# Fitting a nanobody to a charged helix of EACC1

A helix that mixes charged and nonpolar side chains poses a chemical problem: a binder must cover the nonpolar surface without stranding the charges away from water or a partner. The site on effector-associated constant component EACC1, from Pseudonocardiaceae, presented such a helix alongside a β-strand.

Target sequence: MDIAVSVNDPALQESLLDWLRGDPELRPAVRKRYAAPKPGELGTIADAIMISVGSGGALTVLASAVKAWVQRPRGKHVVVRVSRGDRVAEIDAERVGSEDIEAILDRVFREDESA

Starting nanobody (VHH): QVQLQESGGGLVQAGGSLRLSCAASGSLDDINFIGWYRQAPGKQRELLASISRSGFTIYADSVKDRFTISRDNAKNTVYLQINSLKPEDTAVYYCNSYIYRGFGSAPDYWGQGTQVTVSS

Binding was never measured, and all structures and outcomes here were computed predictions. Residues are numbered sequentially along each chain, not by an antibody scheme. Each round made one substitution in the best design so far, called the reference.

## Round 1: F33Y

The binder's F33, in CDR1, rested against A103, I104 and R107 of the target helix. Bearing the F33Y substitution, the binder was predicted to bind less strongly. It could not be placed reliably on the target, perhaps because the added hydroxyl lacked room or a polar partner.

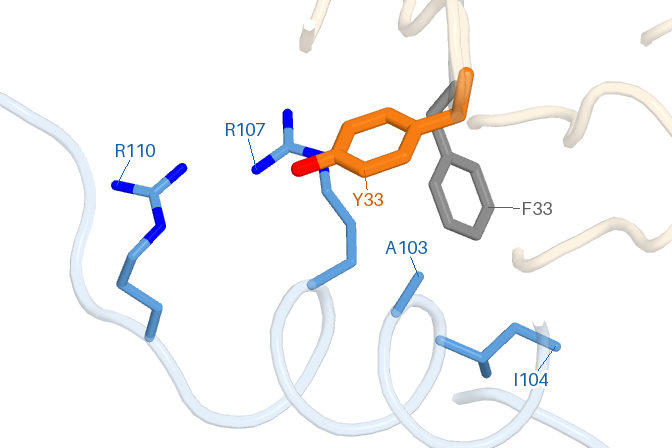
F33Y is overlaid on the earlier pose, with the old side chain gray, the new one orange and target A103, I104, R107 and R110 blue. Only one of the repeated predictions is pictured each time, with dashes for its possible hydrogen bonds; the description keeps to bonds found in a majority of the models.

## Round 2: A106V

In CDR3, A106 only grazed target R110 and E113. As for A106V, the binder ended up with about the same predicted affinity, and alanine stayed. Valine still brushed R110, while binder F56 lost contact with target I91. The extra methyl groups apparently found little to cover.

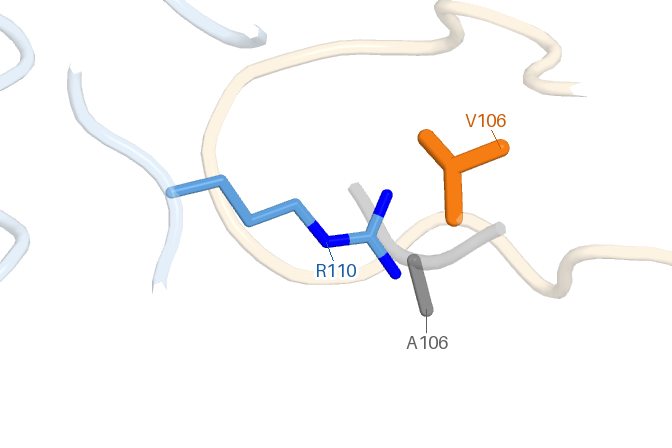
A106V is shown near target R110, with the old binder laid onto the new pose.

## Round 3: S50D

S50 in CDR2 made glancing contact with target R107. The binder bearing S50D was predicted to underperform the reference. No dependable complex emerged. Although aspartate can pair with arginine, the cost of stripping water from its carboxylate may have outweighed any attraction.

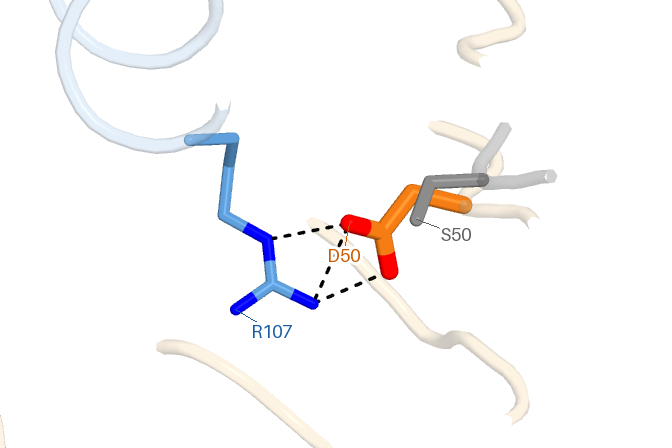
S50D is shown beside target R107.

## Round 4: F33E

This substitution put an acid in place of the CDR1 ring that covered target A103, I104 and R107. Bearing F33E, the binder was expected to bind less strongly. Its position was uncertain. A charge probably suited the alanine and isoleucine poorly, despite the neighboring arginine.

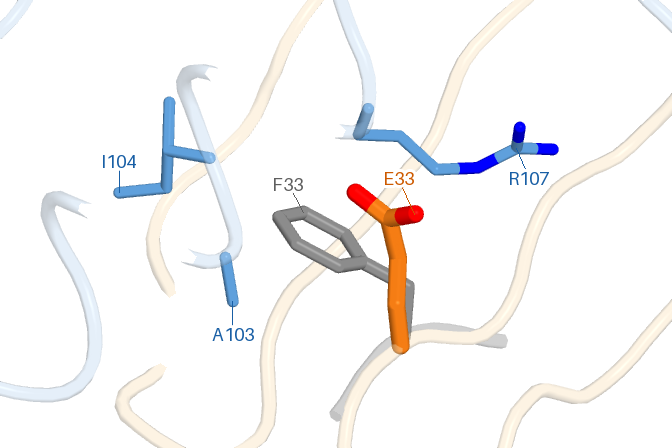
F33E is overlaid on the earlier pose beside target A103, I104 and R107.

## Round 5: Y100R

Y100 in CDR3 lay across target E102, A103 and D106. As for Y100R, the binder ended up binding worse in the prediction, with no well-defined pose. Two nearby acids offered complementary charge, but a flexible arginine may have been unable to replace the ring's packing.

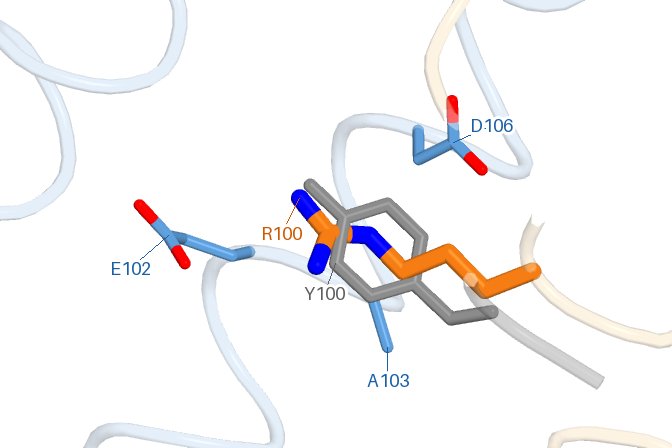
Y100R is shown with target E102, A103 and D106.

## Round 6: I58L

I58 in CDR2 touched both the target strand, at A89, and the helix, at R107 and V108. The binder bearing I58L was computed to underperform the reference. Its contacts could not be assigned with confidence. Because the two residues are isomers, the position of the branch probably mattered more than hydrophobicity.

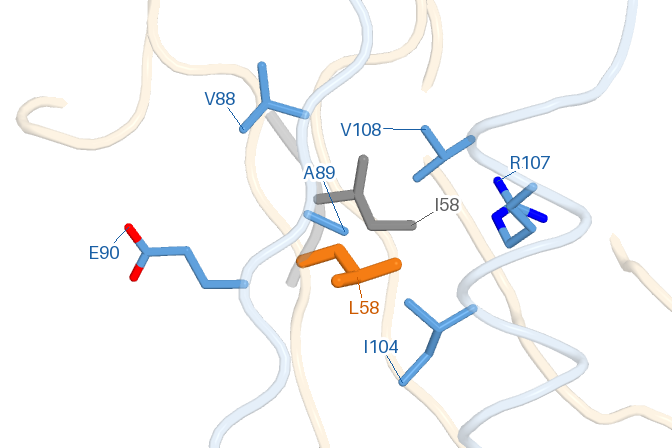
I58L is shown among target V88, A89, E90, I104, R107 and V108.

## Round 7: S105K

S105 in CDR3 formed a backbone hydrogen bond to target R110. Bearing the S105K substitution, the binder had essentially unchanged predicted strength, and serine was retained. Lysine made no lasting contact, but binder D108 gained a salt bridge to R110, possibly offsetting the lost bond.

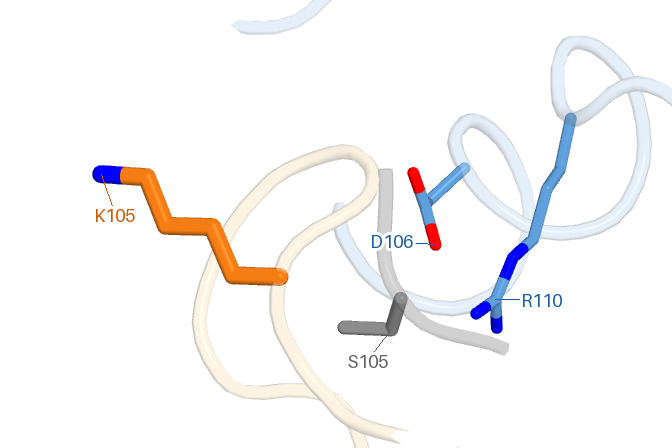
S105K is shown near target D106 and R110.

## Round 8: S50G

This substitution removed the small CDR2 side chain that skimmed target R107. With S50G, the binder ended up with weaker predicted binding and no trustworthy placement. Serine may have supported the local structure of the nanobody in a way that flexible glycine could not.

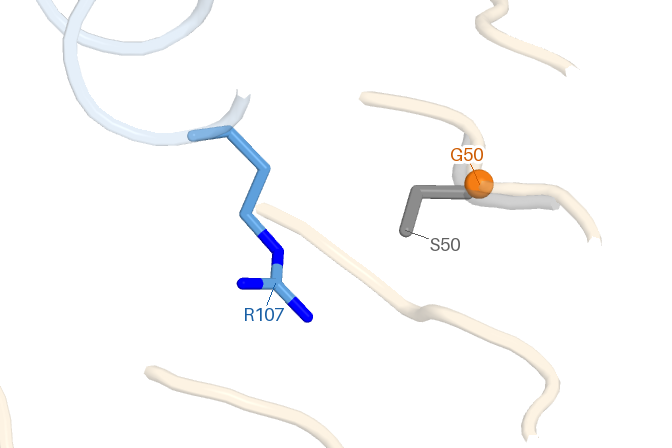
S50G is overlaid on the earlier pose beside target R107.

## Round 9: F33W

Tryptophan enlarged the CDR1 ring that faced target A103, I104 and R107. The binder bearing F33W was predicted to underperform the reference. It too lacked a reliable pose. Together with tyrosine, the result suggested little room for anything larger than phenylalanine.

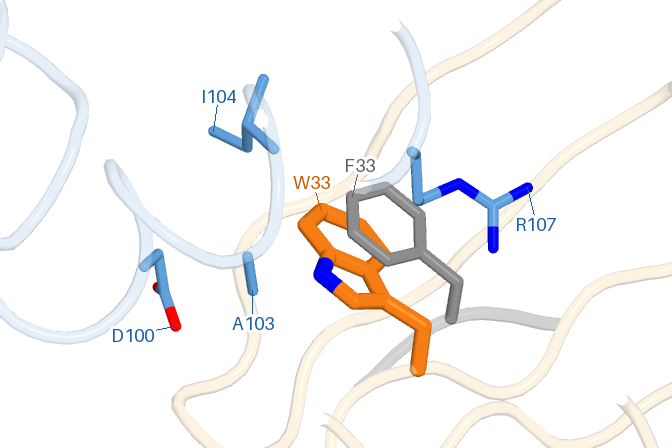
F33W is shown with target D100, A103, I104 and R107.

## Round 10: Y100F

This substitution took the hydroxyl from the CDR3 ring lying on target E102, A103 and D106. Bearing Y100F, the binder was expected to bind less strongly, so the starting design remained the reference. The complex was too uncertain to interpret, and tyrosine had shown no hydrogen bond to the target that would explain the loss.

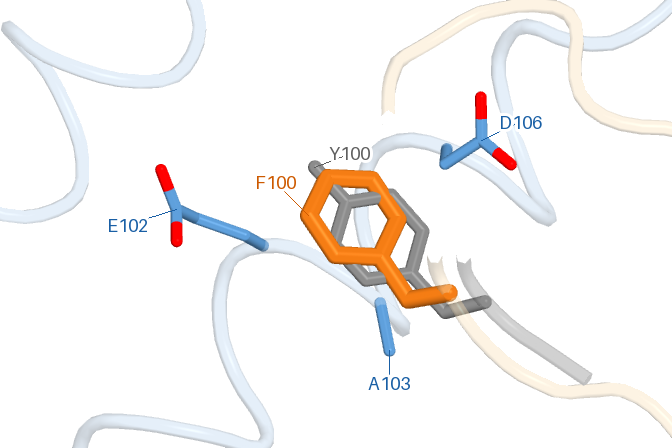
Y100F is shown with target E102, A103 and D106.

## Round 11: Y59R

Y59 in CDR2 was hydrogen-bonded to V88 of the target strand, backbone to backbone. As for Y59R, the binder ended up binding better in the prediction and became the reference.

Arginine preserved the backbone bond. Elsewhere, binder Y98 gained packing against target D106, binder F103 reached target F109, and binder D108 formed a salt bridge with target R110, while binder F56 lost target I91. With no new contact from arginine itself, the benefit may have come from a shift in seating or from longer-range attraction to an acidic target.

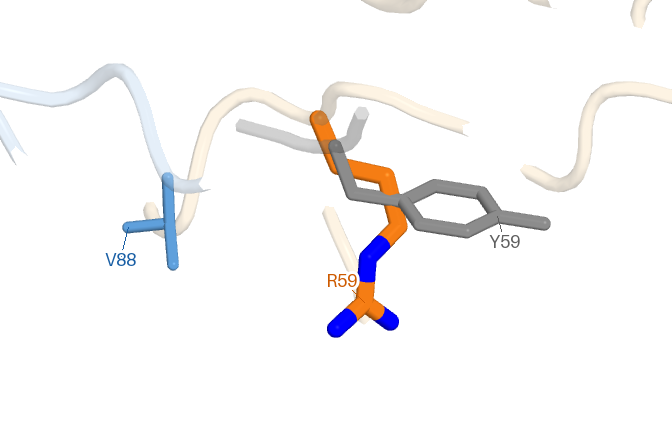
Y59R is shown beside target V88.

## Round 12: F56T

In the new reference, F56 of CDR2 leaned on target V96 and I104. The binder bearing F56T was predicted to outperform the reference, and Y59R/F56T was carried forward.

Threonine kept only the I104 contact. Binder D61 also lost its salt bridge to target R81, and binder Y98 its packing against target D106. These losses did not explain the gain, although a smaller residue may have let the loop settle more comfortably.

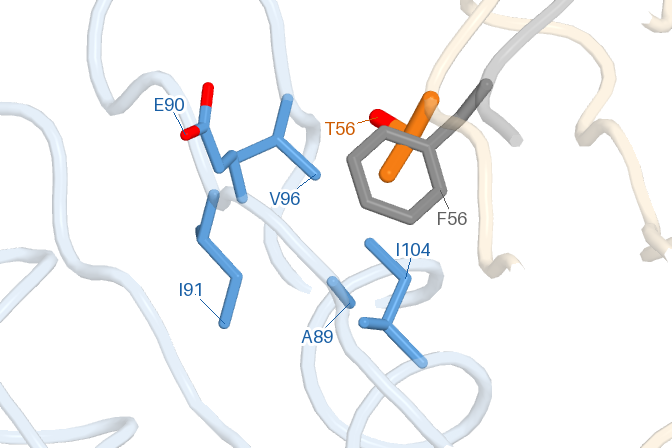
F56T is shown among target A89, E90, I91, V96 and I104.

## Round 13: G102P

G102 in CDR3 lightly touched target D106. Bearing the G102P substitution, the binder was computed to bind less strongly, and glycine stayed. Proline made no persistent contact, and D106 lost both its packing with binder F103 and its hydrogen bond to the backbone of binder G104. Proline's restricted backbone probably distorted the loop.

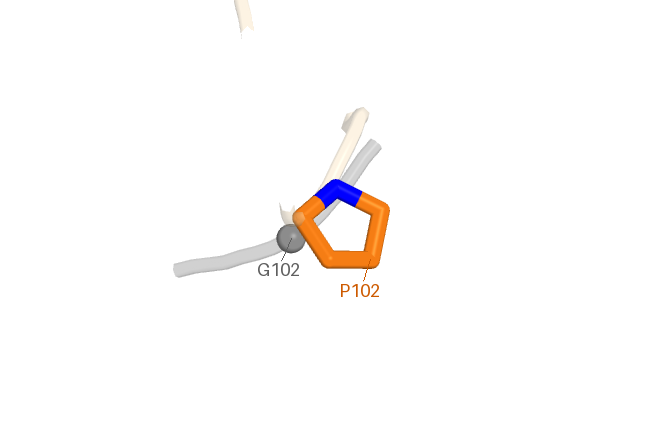
G102P is shown with no target residue near enough to draw.

## Round 14: S50Q

A longer, neutral amide replaced the CDR2 serine at the fringe of target R107. With S50Q, the binder ended up binding far worse in the prediction, and no credible pose was found. Glutamine may have crowded the site. Since aspartate and glycine had also fared poorly, the position seemed to need serine's particular size and polarity.

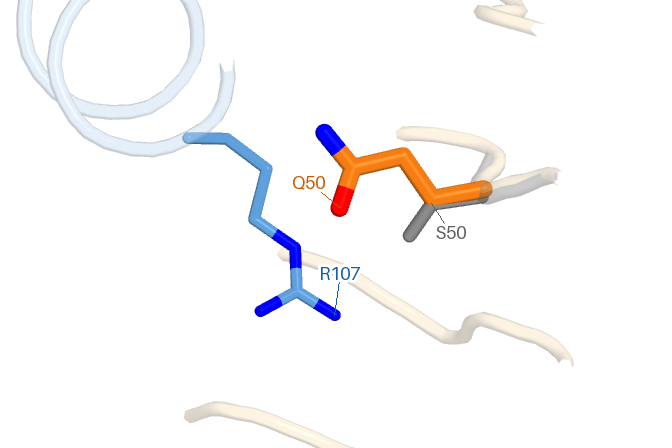
S50Q is overlaid on the earlier pose beside target R107.

## Round 15: A106G

This substitution deleted the methyl group of A106, the CDR3 residue that grazed target R110 and E113. The binder bearing A106G was predicted to outperform the reference, which became Y59R/F56T/A106G. Glycine merely brushed R110, so the contacts gave no explanation. As valine had been neutral in an earlier background, backbone freedom seemed a likelier cause than relief of crowding.

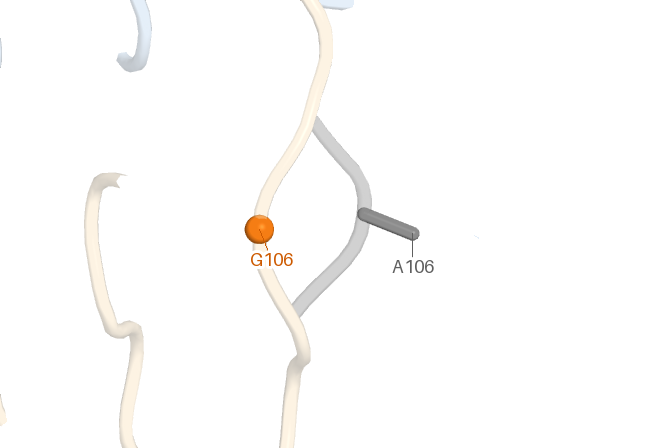
A106G is shown with the old binder laid onto the new pose and no target residue near enough to draw.

## Round 16: F33L

F33 of CDR1 now rested on target A103 and I104. Bearing the F33L substitution, the binder was predicted to bind more strongly and became the reference.

Leucine held both contacts and also reached target R107. Target D100 gained a hydrogen bond from binder N32 and a salt bridge from binder R53, and binder S52 met target I104, although binder Y100 lost target D106. Leucine was smaller than the aromatic residues and, unlike glutamate, nonpolar. It plausibly let CDR1 and CDR2 approach the helix while keeping the hydrophobic patch covered.

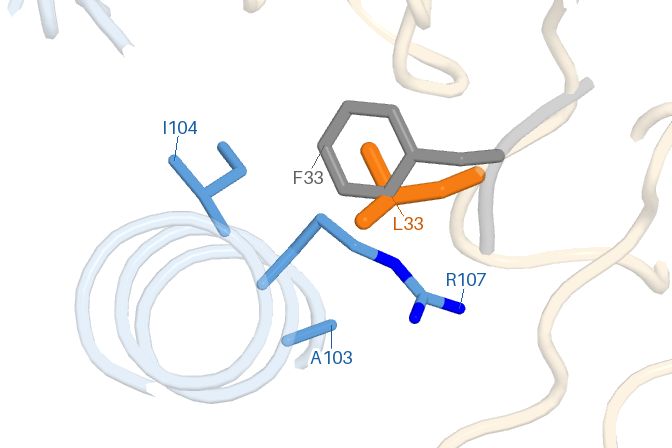
F33L is shown with target A103, I104 and R107.

## Round 17: Y100F

Y100F was repeated in the current reference, where the CDR3 tyrosine touched target E102 and A103. The binder ended up binding about as well as before in the prediction, and tyrosine was kept.

Phenylalanine held those contacts and added target D106, while binder F103 gained target E102 but lost target L59 and F109. The contrast with round 10 suggested that the intervening substitutions had made the hydroxyl dispensable.

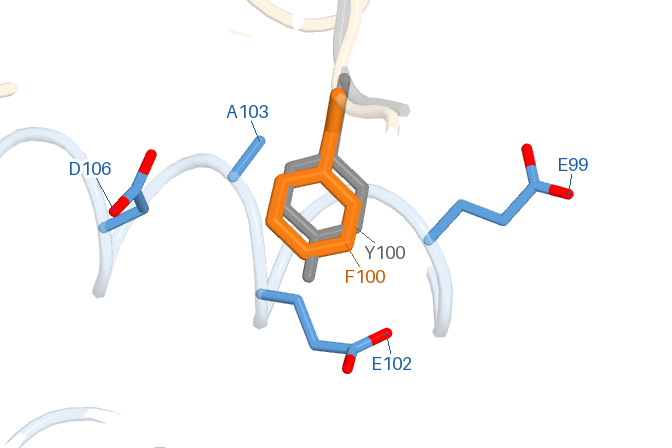
Y100F is shown with target E99, E102, A103 and D106.

## Round 18: D108E

In this reference, D108 of CDR3 formed a salt bridge with target R107. The binder bearing D108E was predicted to perform like the reference and was not adopted. Glutamate maintained the bridge, while binder Y98 traded packing against target A103 for target D106. The charge apparently mattered more than the length of its tether.

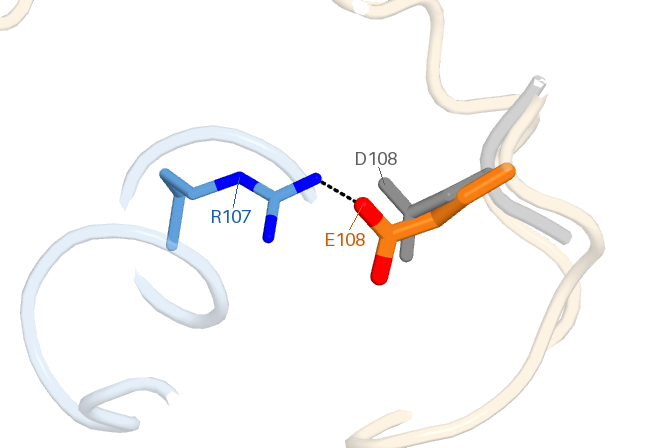
D108E is shown beside target R107.

## The resulting design: F33L/F56T/Y59R/A106G

The best design carried F33L/F56T/Y59R/A106G. It was predicted to bind far better than the starting nanobody, and its interface was modelled with confidence.

Final sequence: QVQLQESGGGLVQAGGSLRLSCAASGSLDDINLIGWYRQAPGKQRELLASISRSGTTIRADSVKDRFTISRDNAKNTVYLQINSLKPEDTAVYYCNSYIYRGFGSGPDYWGQGTQVTVSS

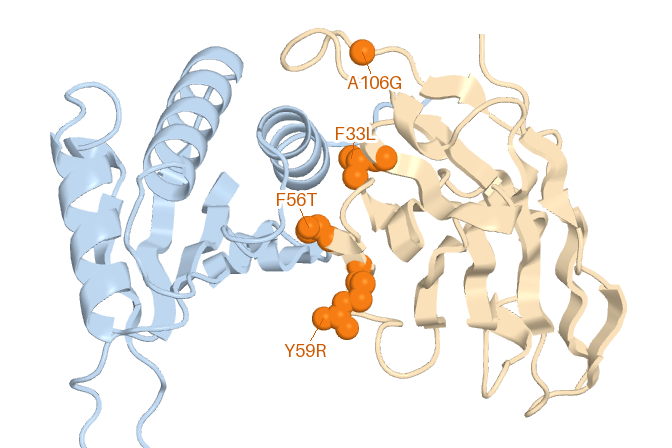
The final complex is shown with the target pale blue, the binder pale orange and the side chains that differ from the start as orange spheres.

Against this target, the predictions favored compact nonpolar side chains over the helix face formed by A103, I104, R107 and V108. In the binder, that meant leucine at 33 and isoleucine at 58, with a small threonine at 56 and serine at 50. They also favored arginine at binder position 59 and glycine at 106, apparently for indirect reasons.

Polar contacts surrounded this core in the model, though most were not tested directly. Binder N32 and R53 engaged target D100, binder Y98 and G104 bonded to target D106, and binder Y37 and an acid at 108 held target R107. Binder R59, D61 and S62 fastened onto target V88 and D86, largely through backbone bonds. In CDR3, an aromatic ring at 100 covered target E102 and A103, while F103 reached target L59, T60, A63 and F109.

The predictions disfavored larger rings or an acid at binder position 33, every tested replacement of S50, leucine at 58, arginine at 100 and proline at 102. On the whole, they rewarded a close fit to the helix and a pliable CDR3 over added bulk or a charge simply placed near its opposite.